Substitutions in a nanobody directed at Gar1

The target was the H/ACA RNA-protein complex protein Gar1 from Sulfolobaceae.

Target sequence: MTRSRLIELGTYEKKTLKNKYLIKANKNDYVHLNPIGKIIIDEQGKRVAKVIDVIGNINEPYILAYPLTEDEPKTKLYLEITNRESKKRRNRR

Starting nanobody, numbered sequentially along the chain: QVQLQESGGGLVQAGGSLRLSCAASGRIDSNPPVGWFRQAPGTEREFVAAIYASDGSTYYADSVKGRFTISIDKAKNTVYLQMNSLKPEDTAVYYCAAIQKVTDSELDRYWGQGTQVTVSS

Predicted structure:
Amino acid sequence: MTRSRLIELGTYEKKTLKNKYLIKANKNDYVHLNPIGKIIIDEQGKRVAKVIDVIGNINEPYILAYPLTEDEPKTKLYLEITNRESKKRRNRR
Amino acid sequence: QVQLQESGGGLVQAGGSLRLSCAASGRIDSNPPVGWFRQAPGTEREFVAAIYASDGSTYYADSVKGRFTISIDKAKNTVYLQMNSLKPEDTAVYYCAAIQKVTDSELDRYWGQGTQVTVSS
């Protein structure tokens, strides 16, 4: 894997009572990228969370995510897309 | 587009030091950081350190703070990771990564091929 795409999601809002991250998402249309299960990256490239669900309404979407860090994220957050590796495996010759 | 090549890995005894280099062949954007990551067998790739070329700001994983130092030589387009007081837990393949802005909301992240660091007890 030599390249991956990072799509801006938004910023950390709070930790839920069940110890999950709630992220206030931008209005970017990332739903068609099948975000559930994908990794959330901070501006330093650090893995900070894993998407559990997309919730809220279309004008104020939120991302519920499983924390991968002890400290809450402090930068803009991005969804990591690695589908190029999946396509490469299927098209190998 | 950016091509990255890591070097400087090897075998070292616990308590020793290594210096990793990451040479970039393309332009490194000044806002997104350049960083080091590592992956040990059976684990996920984890963040180690990052530096912003624009202002020299640095960030470290808690597990390496005080032992590792990231730096950049802009003239050589090269990022370094000085690793001191190495522990067996630092054994991993170390990857360099750079980020380039594609649009206002999209970034590309490029990885090097990796360099093995093995710390024996």
């Amino acid at each position: 894997m030599t390249r991956s795409r990072l799509i801006e999601l938004g910023t950390y809002e709070k930790k839920t009572l069940k110890n999950k991250y709630l992220i206030k998402a931008n209005k970017n249309d990332y739903v068609h990228l099948n975000p559930i299960g994908k990794i959330i990256i901070d501006e330093q490239g650090k893995r900070v969370a894993k998407v559990i669900d997309v919730i809220g309404n279309i004008n104020e979407p939120y991302i519920l995510a499983y924390p991968l860090t002890e400290d809450e994220p402090k930068t803009k957050l991005y969804l990591e897309i690695t589908n190029r590796e999946s396509k490469k495996r299927r098209n190998r010759r | 587009q950016v091509q990255l090549q890591e070097s400087g890995g090897g075998l070292v005894q616990a308590g020793g030091s290594l210096r990793l280099s990451c040479a970039a062949s393309g332009r490194i954007d000044s806002n997104p950081p350049v960083g080091w990551f590592r992956q040990a067998p059976g684990t996920e790739r984890e963040f180690v350190a990052a530096i912003y070329a624009s202002d020299g700001s640095t960030y470290y994983a808690d597990s390496v703070k005080g032992r590792f130092t990231i730096s950049i030589d802009k003239a050589k387009n090269t990022v370094y990771l000085q690793m001191n007081s190495l522990k067996p837990e630092d054994t991993a393949v170390y990857y360099c990564a750079a980020i380039q802005k594609v649009t206002d909301s999209e970034l590309d992240r490029y990885w090097g091929q990796g360099t093995q660091v093995t710390v024996s007890s």

All structures and binding outcomes described here were computed rather than measured.

The first nanobody variant, p.Pro32Ala, was predicted to bind Gar1 better than the starting sequence. Neither residue at this CDR1 position made steady contact with the target. Elsewhere, binder Ile99 gained packing against target Leu6 and binder Ser105 against target Glu8, while binder Pro33 left target Glu43. The benefit was presumably indirect, and this variant became the parent sequence.

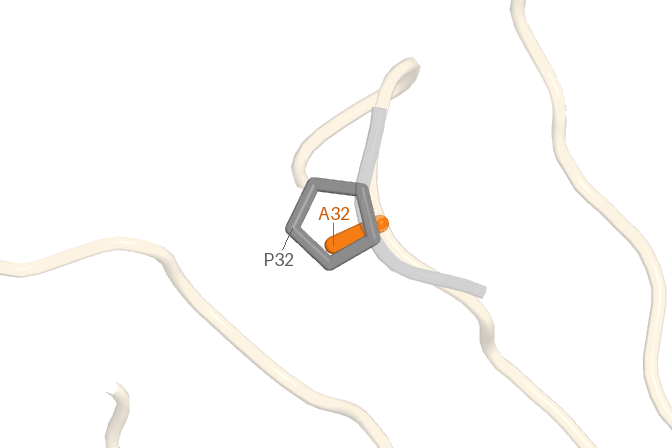
The p.Pro32Ala site, with the old side chain gray and the new one orange; target residues, blue in other close-ups, were too distant to draw. These views use one predicted model apiece and draw its polar contacts as dashes; only those that persist from model to model count as bonds in the text.

Compared with the parent sequence, p.Leu107Phe in CDR3 had far weaker predicted binding. Like leucine, phenylalanine formed a backbone hydrogen bond with target Leu6 and lay against Leu6 and Tyr78, although binder Ser105 lost its packing on target Glu8. The ring may have fitted this hydrophobic patch poorly, but the contacts did not explain so large a loss.

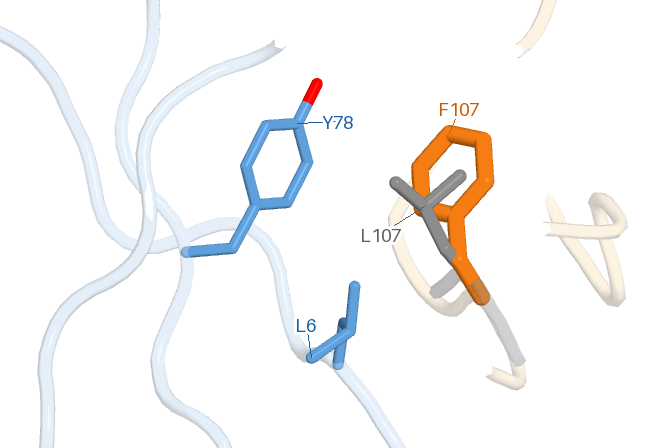
The p.Leu107Phe substitution beside target Leu6 and Tyr78.

The CDR2 substitution p.Tyr52Ser was expected to weaken binding greatly. Tyrosine had hydrogen-bonded to target Gln44, and the variant could not be placed reliably on Gar1. Serine retained a hydroxyl but probably lacked the reach to use it.

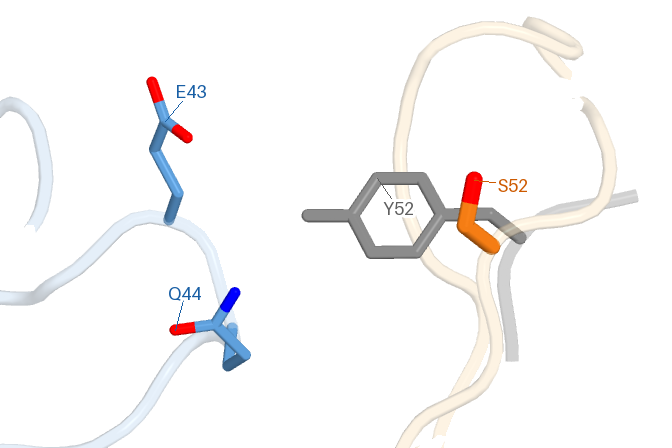
The p.Tyr52Ser substitution with target Glu43 and Gln44.

Next came p.Pro33Val in CDR1, which helped modelled binding. Proline had rested against target Gln44, whereas valine only grazed Glu43 and Gln44. Binder Tyr52 moved its hydrogen bond from target Gln44 to Glu43 and packed against Gln44, and binder Arg109 exchanged a hydrogen bond to target Gly45 for one to Ser4. The gain may have come from these adjustments. Val33 entered the parent sequence.

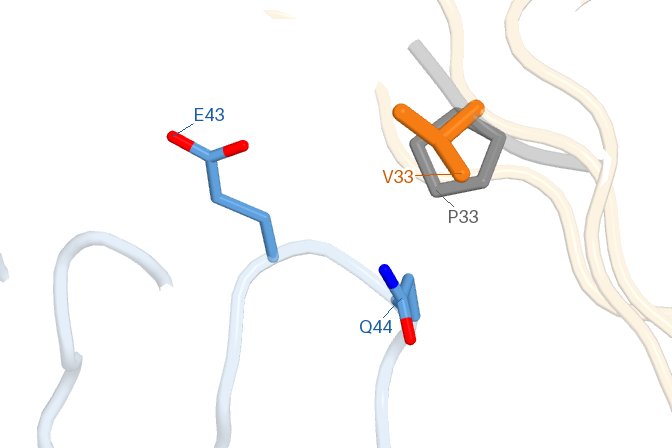
The p.Pro33Val substitution near target Glu43 and Gln44.

The p.Val33Pro/p.Asp104Pro variant was predicted to be a worse binder than the parent sequence. Pro33 again met target Gln44, and the hydrogen bond from binder Tyr52 returned there. In CDR3, either residue at position 104 merely brushed target Glu8. Undoing the previous gain could account for the result, leaving the effect of Pro104 uncertain.

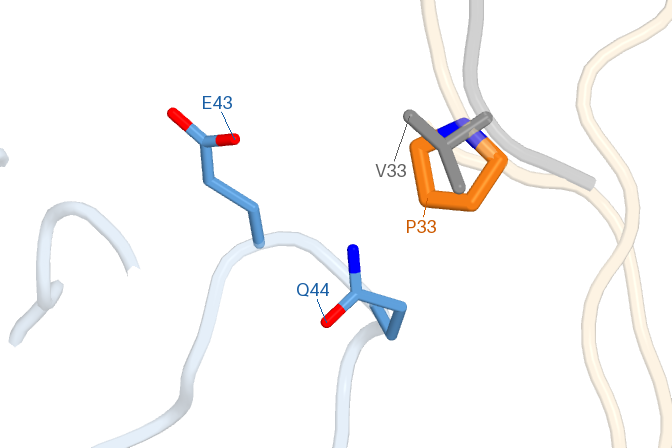
The p.Val33Pro substitution near target Glu43 and Gln44.

Relative to the parent sequence, p.Ser105Trp/p.Leu107Ile gave far poorer computed binding. Both CDR3 positions kept their backbone hydrogen bonds, to target Glu8 and Leu6 respectively. Tryptophan added contact with target Lys27 and isoleucine still met Leu6 and Tyr78, but binder Arg109 lost its packing against Leu6. Tryptophan's bulk or isoleucine's branching near the backbone might have strained this segment; their effects were not separated.

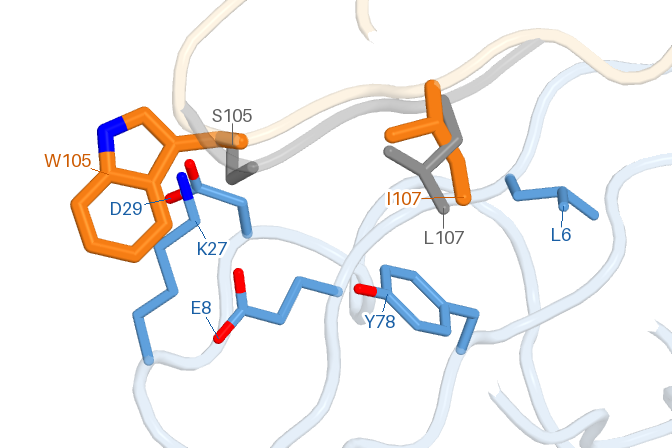
The p.Ser105Trp/p.Leu107Ile substitutions with target Leu6, Glu8, Lys27, Asp29 and Tyr78.

The p.Asp108Pro substitution was expected to impair binding severely. It removed a salt bridge to target Arg3, and no dependable complex emerged. The flanking binder residues, Leu107 and Arg109, had paired with the backbone of a target strand, an arrangement that proline's constrained ring plausibly distorted.

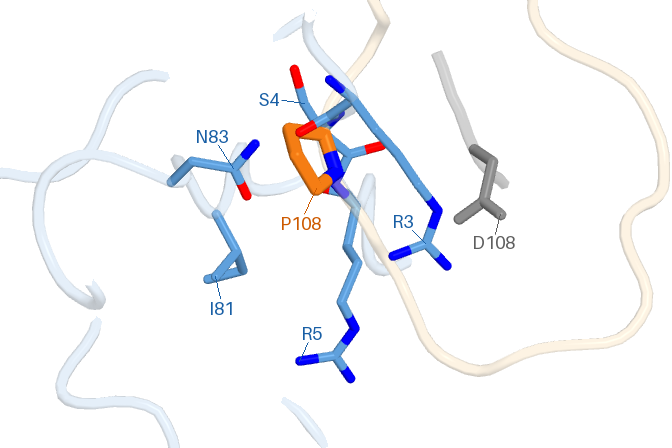
The p.Asp108Pro variant laid onto the parent pose, with target Arg3, Ser4, Arg5, Ile81 and Asn83.

Back in CDR1, p.Val33Ser hurt predicted binding badly. Serine lost valine's light contact with target Glu43 and Gln44, while binder Tyr52 gained a hydrogen bond to Gln44. These small changes hardly explained the outcome, although the better results with valine and proline suggested that a nonpolar residue helped organize this region.

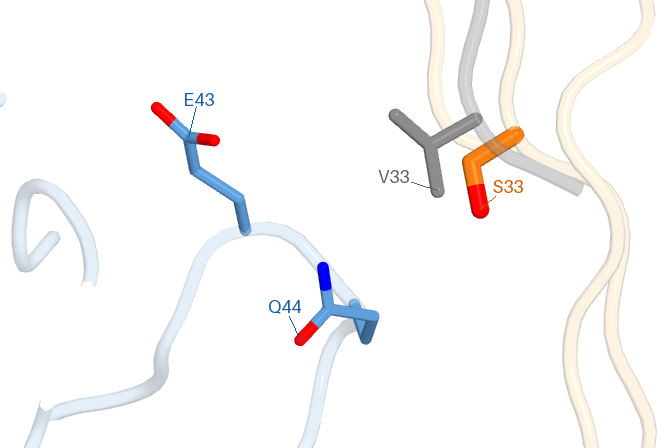
The p.Val33Ser substitution near target Glu43 and Gln44.

Toward Gar1, the CDR2 variant p.Ala50Asp was modelled as a far worse binder than the parent sequence. Alanine had sat against target Gln44; aspartate only skimmed Gly45 and Arg47. The nanobody shifted, separating its framework residues Phe37 and Phe47 from target Gly45 and Lys46, respectively, and forming other contacts along that loop. A carboxylate was probably hard to accommodate where a methyl group had fitted.

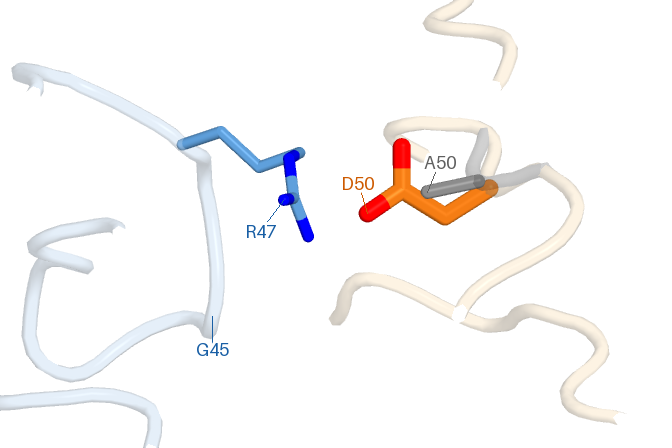
The p.Ala50Asp substitution with target Gly45 and Arg47, the parent binder laid onto the new pose.

Set against the parent sequence, p.Ser105Pro had much weaker predicted binding. Serine had made a backbone hydrogen bond with target Glu8, and the variant had no well-defined binding geometry. Proline lacks an amide hydrogen and restricts the backbone, either of which could have disturbed the pairing.

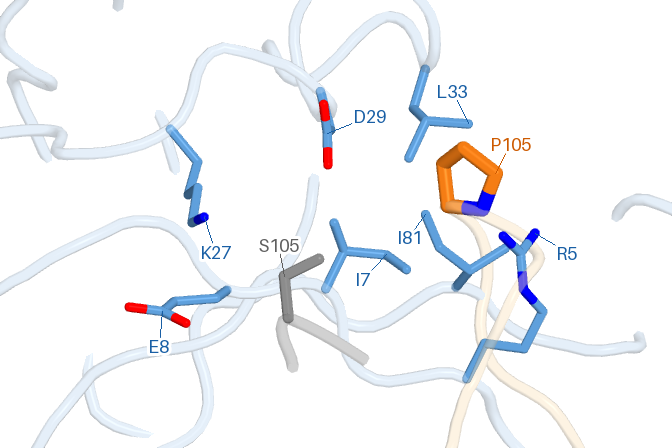
The p.Ser105Pro variant laid onto the parent pose, with target Arg5, Ile7, Glu8, Lys27, Asp29, Leu33 and Ile81.

The CDR3 substitution p.Arg109Asn was expected to reduce binding sharply. Arginine had combined hydrogen bonding to target Ser4, packing against Leu6 and a salt bridge to Glu80. With asparagine, the nanobody's placement became uncertain, probably because a short, neutral side chain could supply neither the reach nor the charge.

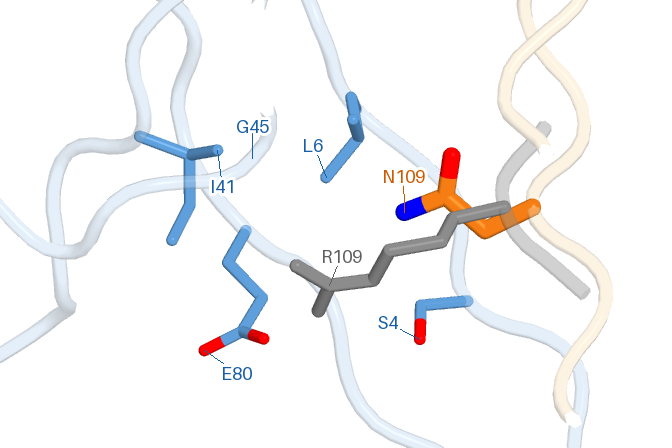
The p.Arg109Asn variant laid onto the parent pose, with target Ser4, Leu6, Ile41, Gly45 and Glu80.

The pair p.Ile28Leu/p.Asp108Tyr followed, and it improved computed binding. Position 28 in CDR1 had no lasting target contact before or after. Tyr108 replaced the salt bridge to target Arg3 with packing along Arg3, Ser4 and Arg5, consistent with the tendency of aromatic rings to lie against arginine. Binder Arg109 gained packing and a hydrogen bond at target Gly45, while binder Ser105 lost its bond to target Glu8 and binder Glu106 left target Arg5 and Ile7. This comparison alone could not apportion credit, and both substitutions joined the parent sequence.

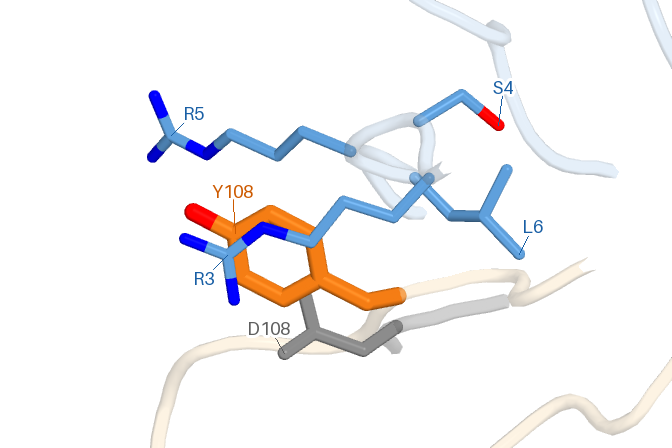
The p.Asp108Tyr substitution beside target Arg3, Ser4, Arg5 and Leu6.

The p.Tyr108Lys variant was predicted to be a far poorer binder than the parent sequence. It gave up the ring that had lain along target Arg3 to Arg5 and yielded no trustworthy arrangement of the complex. Repulsion between lysine and those arginines was a likely cause.

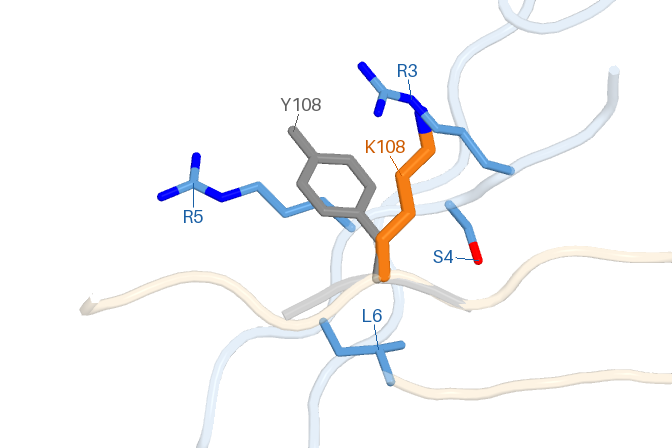
The p.Tyr108Lys variant laid onto the parent pose, with target Arg3, Ser4, Arg5 and Leu6.

In comparison with the parent sequence, p.Tyr52Arg/p.Arg109Tyr showed far weaker modelled binding. Arg52 formed a salt bridge with target Glu43 but lacked tyrosine's packing against Gln44. Tyr109 retained the bonds to target Ser4 and Gly45 and added packing on Leu6 and Ile41, but lost the salt bridge to Glu80. Either loss, or both, may have outweighed the new contacts.

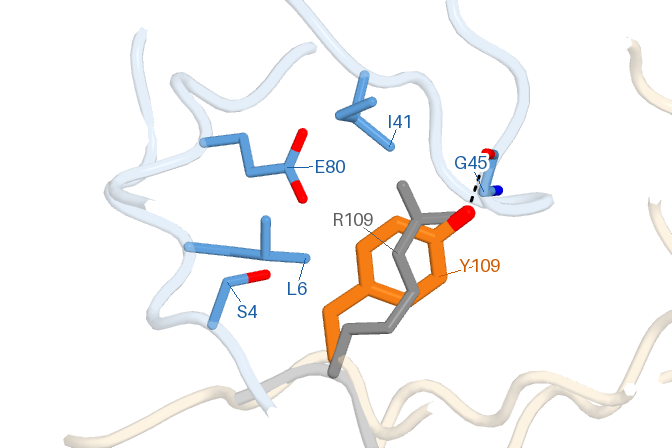
The p.Arg109Tyr substitution among target Ser4, Leu6, Ile41, Gly45 and Glu80.

The reversion p.Tyr108Asp was expected to weaken binding. Aspartate made only glancing contact with target Arg3, Ser4 and Arg5, and binder Arg109 no longer packed against target Gly45. Binder Ser105 and Glu106 recovered their earlier contacts without making up the difference. Because Leu28 remained, this variant isolated a benefit from Tyr108.

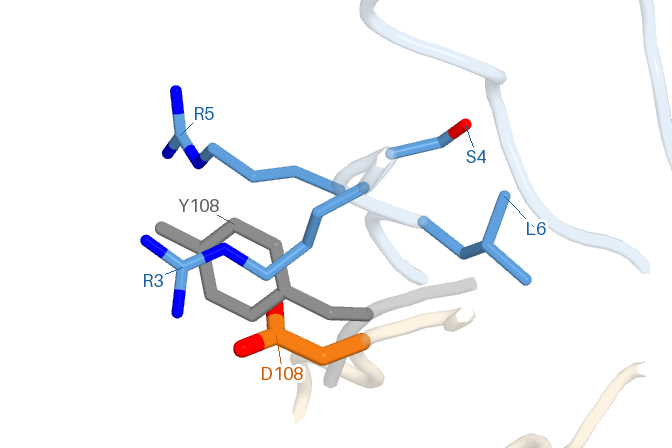
The p.Tyr108Asp substitution beside target Arg3, Ser4, Arg5 and Leu6.

Elsewhere in CDR3, p.Val102Gln left predicted binding about the same. Valine had no persistent target contact, whereas glutamine hydrogen-bonded to target Arg3. That bond may simply have replaced bonds to water, and the parent sequence kept valine.

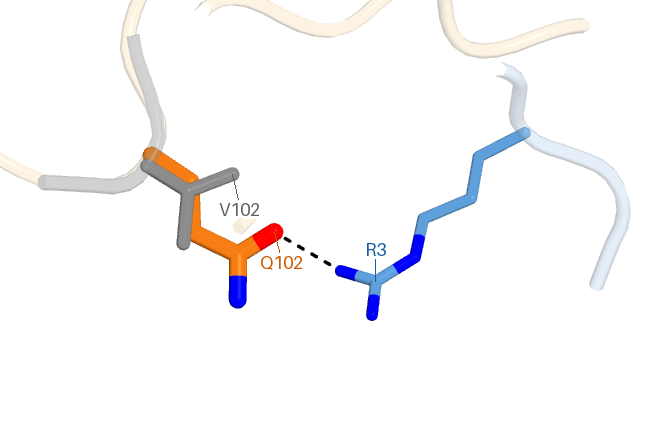
The p.Val102Gln substitution with target Arg3.

The p.Tyr59Leu/p.Tyr108Phe variant was computed to be a worse binder than the parent sequence. Leu59 in CDR2 still lay against target Gln44, and Phe108 against Arg3, Ser4 and Arg5. A close approach of like charges, binder Asp62 and target Asp71, even disappeared. The contacts thus did not explain the decline, nor could it be assigned to either substitution.

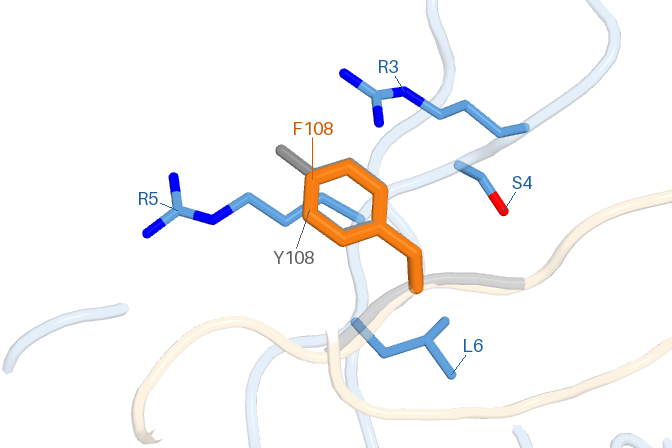
The p.Tyr108Phe substitution beside target Arg3, Ser4, Arg5 and Leu6.

The best design overall carried p.Ile28Leu/p.Pro32Ala/p.Pro33Val/p.Asp108Tyr. It was predicted to bind far better than the starting nanobody, and its interface was modelled with confidence.

Final sequence: QVQLQESGGGLVQAGGSLRLSCAASGRLDSNAVVGWFRQAPGTEREFVAAIYASDGSTYYADSVKGRFTISIDKAKNTVYLQMNSLKPEDTAVYYCAAIQKVTDSELYRYWGQGTQVTVSS

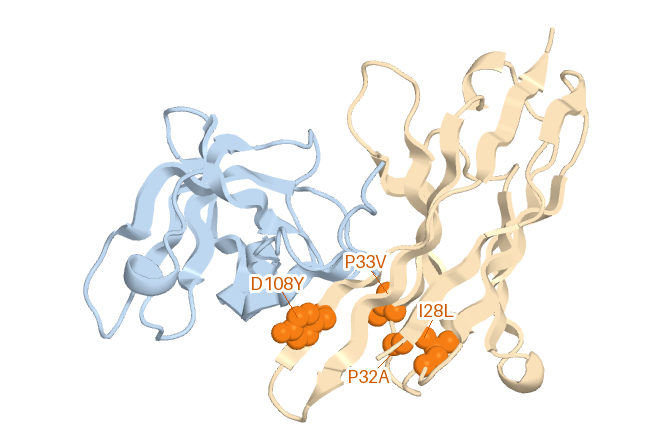
The whole final complex, with Gar1 pale blue, the nanobody pale orange and side chains that differ from the start as orange spheres.

The predictions favored a binder whose Leu107, Arg109 and Trp111 paired through their backbones with target Leu6, Ser4 and Thr2. Along this segment they preferred leucine at 107 against target Leu6 and Tyr78, tyrosine at 108 along target Arg3 to Arg5, and a long, positive arginine at 109 reaching target Glu80. Binder Phe37, Phe47, Ala50, Tyr52 and Tyr59 held the target loop from Glu43 to Lys46. There the preferred residues were a small, uncharged alanine at 50 and a tyrosine at 52 able both to pack and to hydrogen-bond, apparently supported by Ala32 and Val33 in CDR1.

The predictions disfavored proline at binder positions 105 and 108, lysine at 108, phenylalanine at 107, aspartate at 50, and short polar residues at 33, 52 and 109. An added hydrogen bond or salt bridge was not in itself enough to improve predicted binding.